# Editing a nanobody against a DUF2384 protein

The starting design is a nanobody that sits against helices and a connecting loop of its target, a DUF2384 domain-containing protein from Cytophagales. All structures and binding changes here are computed predictions, not laboratory observations.

Target sequence: MVLEARKGVPATTAFEVAEAFQLQANELEAIYELSTKTLRNYSQEKKPLSPASSEKTLKIIALYNLGVEVFGEAAAFLRWLDKPAHGLDGEVPLKLLETTGGIDLVTEELQRIAHGDLS

Starting nanobody: QVQLVESGGGLVQAGGSLRLACIASGRTDSIAYMAWFRQAPGKEREFVAAINWDIGSTYYGESVKGRFTISRDNAKNTVYLQMNRLKPEDTAVYFCAASNSFSRVRVLRGNPAFWGQGTQVTVSS

Co-folded model of the target and the binder:
């Protein structure tokens, strides 16, 4: 995963993420810190995302797969993403995806939900 | 902020073909999906077809699968609907639509952000 990020994930993958997560354009732009126009230019020119954006994309894809597994279906996972989460101190998980640290926090919360963590 | 203009409607015999076009102008960089809907007299607006602007994936209403094809020309900001093997029940006003959301569900449920004025398609028996 990390080595694949250094080679660059195709920019078209950002739009696949947008479709899977049912993003608004401004949410996609916030995650990648690029306008949809710029992302489209990269995709049409078959350019890769930056190494940092590529790593973020791979983490987001892994997070999506985990979330669907935890909730049993995509619709349930996406509903959880869009609402304040108790295990994340009331933060909305979708908004945390804008940073690698936030992605890691959401991933950890999904892992806790999957394992029924009792502390 | 997006203008959509349809063309290509008309009168055609059953079994015939028509090709609709929809040209988008204005703030087209916000478009995530383009779609076609139709409305027959006395009926509710019906989803016909949609295309993801960026990855080109296509979706069709059950009544038109195998007969209609949606396509796009991003250089011309244009989406097309090729309608083959037309039936009298295809008679309707056809509307072009655009969504600024990457949610396929929102598009399929008939809630896109922008609409054209429509073009009449009449299929005679």
């Amino acid at each position: 995963m990390v080595l694949e990020a250094r080679k660059g994930v195709p920019a078209t993958t950002a739009f696949e993420v947008a479709e899977a997560f049912q993003l608004q354009a401004n949410e996609l732009e916030a995650i990648y810190e690029l306008s949809t126009k710029t992302l489209r230019n990269y995709s049409q020119e078959k350019k890769p995302l930056s190494p940092a954006s590529s790593e973020k994309t791979l983490k987001i894809i892994a997070l999506y797969n985990l979330g669907v597994e935890v909730f049993g279906e995509a619709a349930a996972f996406l509903r959880w993403l869009d609402k304040p989460a108790h295990g994340l101190d009331g933060e909305v998980p979708l908004k945390l995806l804008e940073t690698t640290g936030g992605i890691d926090l959401v991933t950890e919360e999904l892992q806790r939900i999957a394992h029924g963590d009792l502390s | 902020q997006v203008q959509l203009v349809e063309s290509g409607g008309g009168l055609v015999q059953a079994g015939g073909s028509l090709r609709l076009a929809c040209i988008a102008s204005g703030r087209t960089d916000s478009i995530a999906y383009m779609a076609w809907f139709r409305q027959a007299p006395g009926k509710e607006r019906e989803f016909v077809a949609a295309i993801n602007w960026d990855i080109g994936s296509t979706y069709y209403g059950e009544s038109v699968k195998g007969r209609f094809t949606i396509s796009r020309d991003n250089a011309k900001n244009t989406v097309y609907l090729q309608m083959n093997r037309l039936k009298p029940e295809d008679t309707a006003v056809y509307f072009c639509a655009a969504s600024n959301s990457f949610s396929r569900v929102r598009v399929l449920r008939g809630n896109p952000a922008f609409w054209g004025q429509g073009t009449q398609v009449t299929v005679s028996s």

Numbering is sequential along each chain and follows no antibody scheme. All three binding loops take part. The backbone of CDR1 hydrogen-bonds to target T36 and R40, while the loop's Y33 reaches target E19. In CDR2, D54 forms a salt bridge with target R40, and I55 rests on target F15 and E16. From CDR3, F102 lies in a nonpolar target patch formed by F15, A18, L23, A25 and L28.

Each design edits the baseline, meaning the best design so far.

## Design 1

Binder I55 rests on target F15 and E16, while binder N100 grazes target Q24 and A25. What do I55Y and N100K do together?

Result: Predicted affinity falls sharply, and no reliable bound arrangement emerges. A bulky tyrosine may crowd the helix, or the lysine may fit poorly beside the target loop.

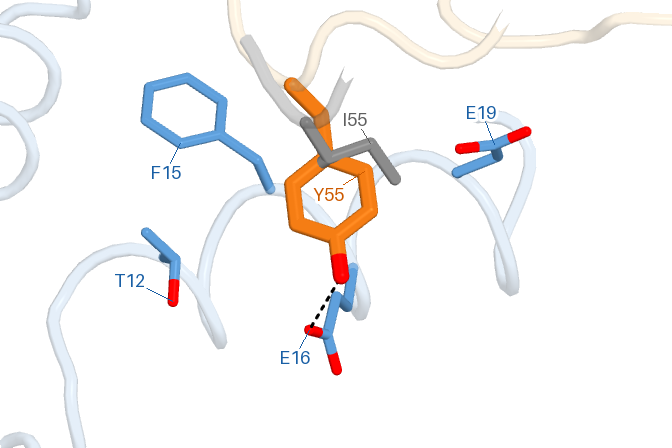
I55Y near target F15, E16 and E19, with the old side chain gray, the new one orange and target residues blue. Each close-up shows one of several predicted models, with close polar atoms joined by dashes; the text goes by what most predictions agree on, which may be fewer bonds.

## Design 2

Binder F102 fills the nonpolar patch and bonds backbone to backbone with target L23. Binder R106 only brushes target Q24. How do F102N and R106H fare?

Result: The pair comes out behind in the prediction, with its placement uncertain. A small, polar asparagine probably covers the patch poorly, though R106H may contribute.

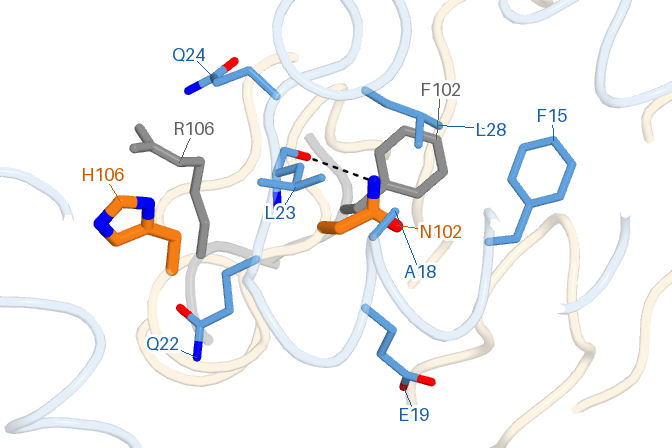
F102N and R106H with target F15, A18, L23, Q24 and L28.

## Design 3

Binder D29 lies against target K37, its backbone bonding to T36 and R40. Binder S103 hydrogen-bonds to target Q22. What follows from D29E with S103L?

Result: This design is predicted to bind worse and yields no dependable structure. Leucine lacks serine's bonding hydroxyl, a plausible cost, but the longer glutamate could also matter.

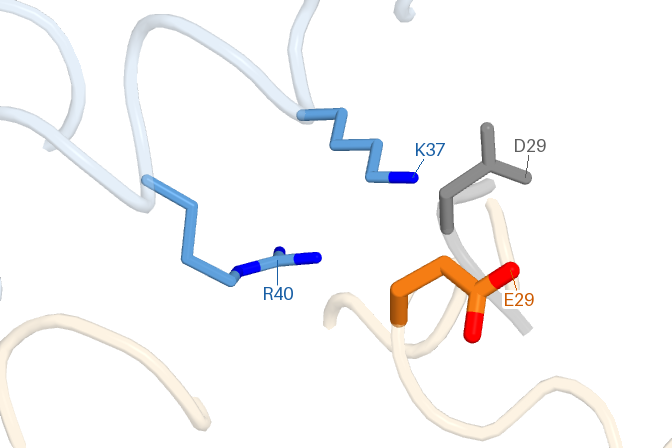
D29E beside target K37 and R40.

## Design 4

Binder D54 touches target F15 and pairs with R40, while binder R106 skims target Q24. What happens with D54R and R106H?

Result: The design lands far behind in the prediction, and its contacts cannot be trusted. Placing a positive charge against target R40 is the likeliest problem, although that edit is not tested alone.

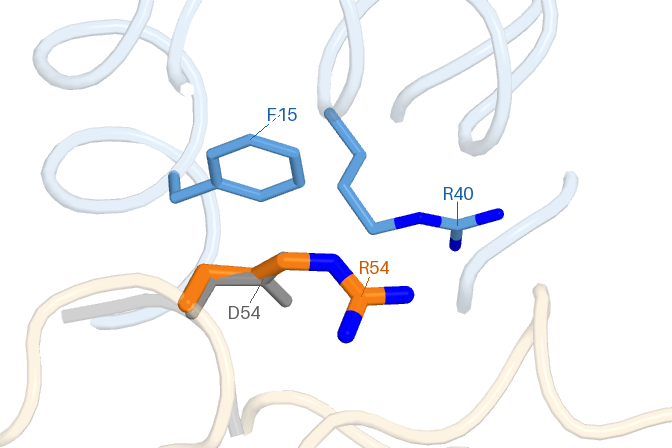
D54R beside target F15 and R40.

## Design 5

Binder F102 occupies the nonpolar patch, and binder R106 is just within reach of target Q24. How does F102Y with R106S compare?

Result: Predicted affinity rises, and both edits enter the baseline. Y102 keeps contact with target F15, A18 and L28 and the backbone bond to L23, but no longer presses on L23 or A25. S106 makes no lasting contact. Keeping an aromatic ring likely preserves the fit, but the contacts do not reveal which edit supplies the gain.

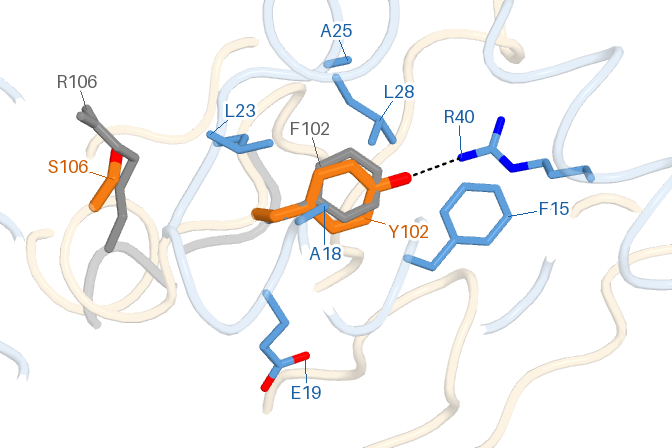
F102Y and R106S with target F15, A18, L23, A25 and L28.

## Design 6

Binder Y33 hydrogen-bonds to target E19, and binder I55 leans on target F15 and E16. What is the effect of Y33K plus I55Y?

Result: The nanobody is predicted to bind much worse and cannot be placed with confidence. I55Y again appears in a large loss, but removing the ring at position 33 could equally be responsible.

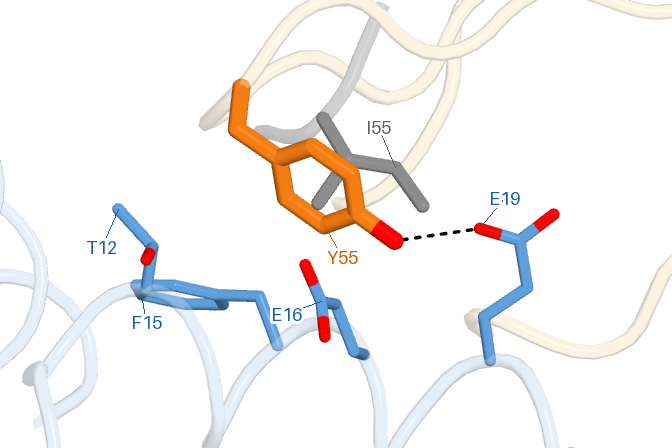
I55Y among target T12, F15, E16 and E19.

## Design 7

Binder S103 both touches and hydrogen-bonds to target Q22. What does the extra methyl group of S103T do?

Result: The edit is predicted to be harmful. T103 still touches Q22, but the hydrogen bond disappears. Branching may keep the hydroxyl from pointing toward its partner, since a hydrogen bond needs suitable geometry as well as suitable atoms.

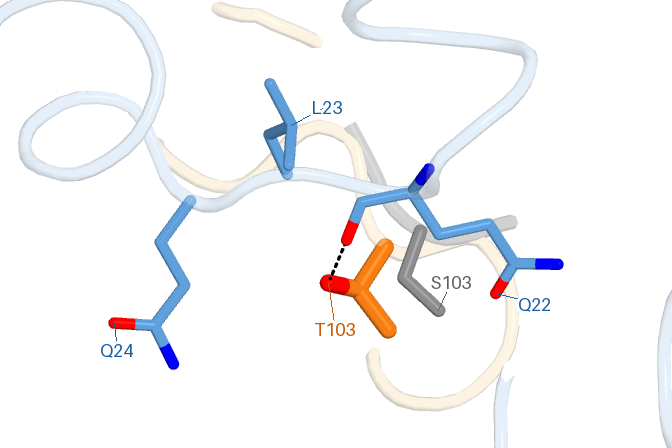
S103T beside target Q22, L23 and Q24.

## Design 8

Binder I55 sits on target F15 and E16. How does I55L, which keeps the size but moves the branch point, perform?

Result: Predicted affinity rises greatly, and I55L joins the baseline. L55 touches the same residues, while binder R104 gains a salt bridge to target E19. Leucine branches farther from the backbone, which may let it settle more comfortably against the helix.

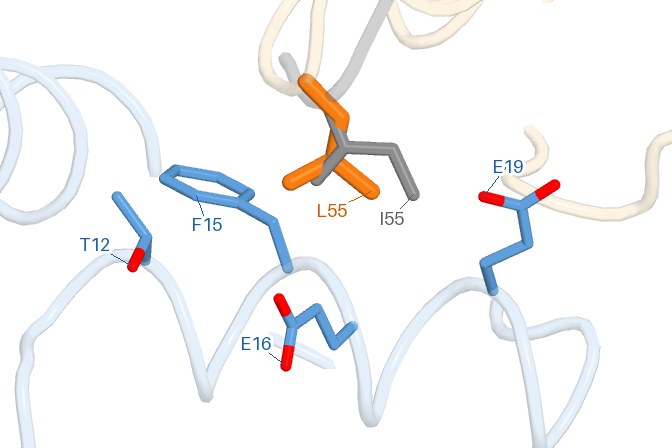
I55L among target T12, F15, E16 and E19.

## Design 9

Binder S30 has only glancing contact with target A25, T36 and R40, and binder L108 has no stable partner on the target. What comes of S30N and L108E?

Result: The pair comes out ahead in the prediction and is carried forward. N30 rests on target A25 and hydrogen-bonds to T36, and binder Y102 now reaches A25 too. The R104 salt bridge disappears, and binder D54 sits less snugly against target R40 while keeping their charge pairing. Asparagine's longer reach plausibly helps, though L108E may share the credit.

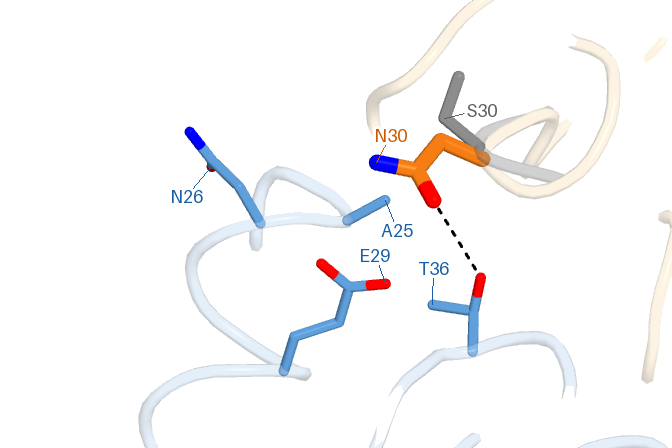
S30N near target A25, N26, E29 and T36.

## Design 10

In this baseline, binder Y59 only grazes target E19, while binder Y102 covers target F15, A18, A25 and L28. Where do Y59N and Y102F leave the design?

Result: It is inferior by the score. N59 has no consistent target contact, while F102 keeps the tyrosine's contacts and also presses on target L23. These small differences do not explain the loss or assign it to either edit.

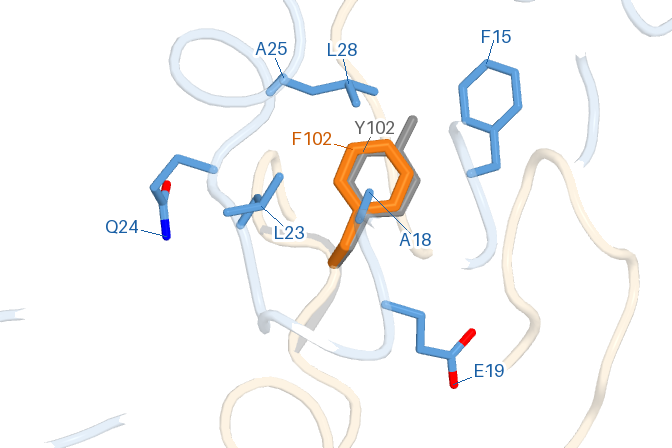
Y102F with target F15, A18, L23, A25 and L28.

## Design 11

Binder Y33 lies against target E19 and hydrogen-bonds to it. What happens when Y33R offers that glutamate a positive charge?

Result: Predicted affinity falls steeply. Yet R33 does form a salt bridge with E19, and binder L55 and S57 gain contacts there too. The contacts alone do not explain the drop. Perhaps the rigid ring provides a fit that flexible arginine cannot, and an exposed salt bridge repays little of the cost of displacing water.

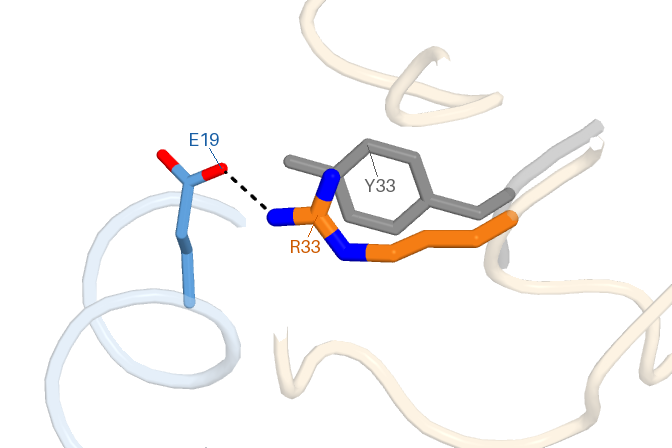
Y33R beside target E19.

## Design 12

Binder D54 touches target F15 and forms a salt bridge with R40, and binder Y102 lies in the nonpolar patch. How do D54N and Y102F turn out?

Result: The design is predicted to bind far worse. N54 keeps F15 but has only a hydrogen bond to R40, and backbone bonds from binder D29 to target T36 and binder I31 to target R40 vanish. F102 makes the same contacts as in design 10, so the larger drop suggests that the lost charge matters.

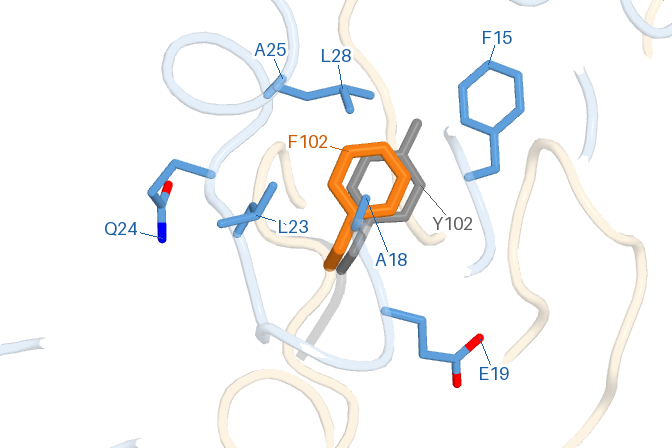
Y102F surrounded by target F15, A18, L23, A25 and L28.

## Design 13

Binder D29 touches target K37 and uses its backbone to bond with T36 and R40. What does D29L change?

Result: This design comes out behind in the prediction. L29 retains all those contacts, so they offer no explanation. Aspartate may benefit from the nearby positive charges of target K37 and R40, or suit the loop's shape better.

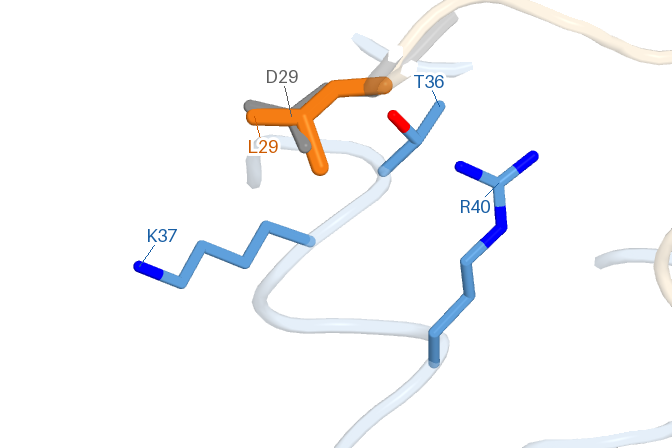
D29L near target T36, K37 and R40.

## Design 14

Binder Y33 and S103 hydrogen-bond to target E19 and Q22, respectively. What if Y33T shrinks one side chain while S103Y enlarges the other?

Result: The combination is predicted to be very harmful. T33 loses hold of E19, and Y103 scarcely meets Q22. Other contacts shift: binder S101 loses its bond to target Q24, while binder R109 gains a salt bridge to target D82. Giving up both original hydrogen bonds probably outweighs the gains.

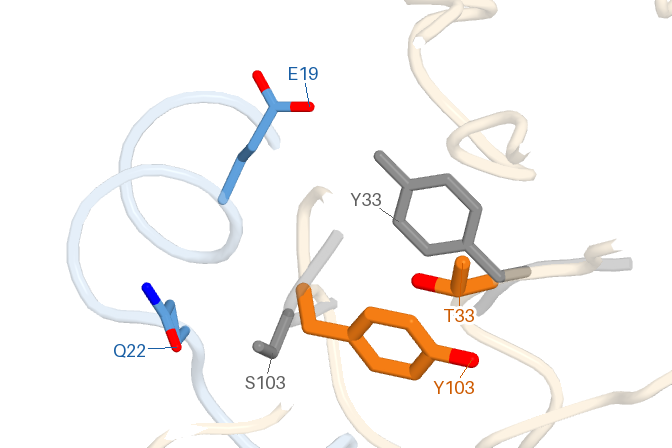
S103Y and Y33T with target E19 and Q22.

## Design 15

Binder N30 touches target A25 and bonds to T36, while binder D54 meets target F15 and R40. How do the nonpolar replacements N30L and D54M fare?

Result: The design is far inferior by the score. L30 only brushes its partners, and M54 touches F15 and R40 without a salt bridge. Binder D29 and I31 lose their backbone bonds to R40, although binder T28 gains one. As in design 12, this suggests that aspartate holds R40 in place for CDR1, but N30L may also disturb that loop.

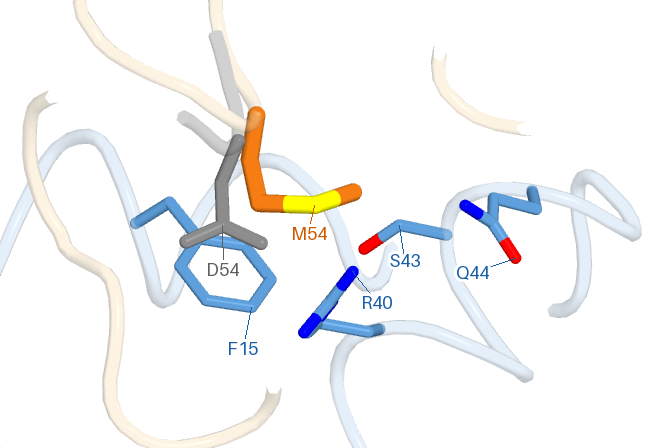
D54M near target F15, R40, S43 and Q44.

## Design 16

Binder N52 hydrogen-bonds to target E19, which binder Y59 lightly touches. What do the positive charges of N52K and Y59R bring?

Result: Predicted affinity falls a long way, and no convincing complex emerges. Two long, positive side chains may crowd the neighbourhood of E19 or repel each other.

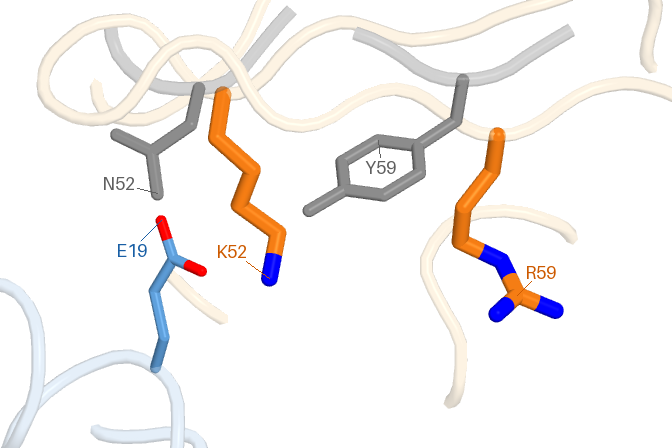
N52K and Y59R beside target E19.

## The best design

Design 9 is the best overall and is predicted to bind far better than the start, with a confidently modelled interface. It carries S30N, I55L, F102Y, R106S and L108E.

Final nanobody: QVQLVESGGGLVQAGGSLRLACIASGRTDNIAYMAWFRQAPGKEREFVAAINWDLGSTYYGESVKGRFTISRDNAKNTVYLQMNRLKPEDTAVYFCAASNSYSRVSVERGNPAFWGQGTQVTVSS

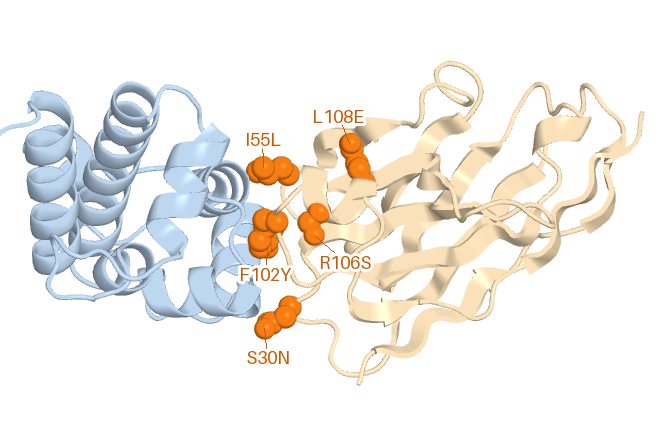
The final complex, with the target pale blue, the binder pale orange and side chains that differ from the start as orange spheres.

## What this target wants from a binder

The predictions favor a nonpolar core around target F15, with an aromatic ring at binder position 102 and leucine at 55. I55L is the only improvement traced to a single edit. Tyrosine at 102 appears in the best design, but is never compared with phenylalanine in isolation.

Around that core, they favor precisely placed polar groups on the binder: aspartate at 54 for target R40, aspartate at 29 near target K37, and probably asparagine at 30 for target T36. Binder Y33 and N52 serve target E19, and the small S103 serves target Q22.

They disfavor removing the charge at binder position 54, replacing the ring at 33 or enlarging 103. Tyrosine at 55 and asparagine at 102 are also suspect, though tested only alongside other edits. Opposite charge alone is a poor guide: every design that introduces lysine or arginine at a position facing target E19 is predicted to bind far worse.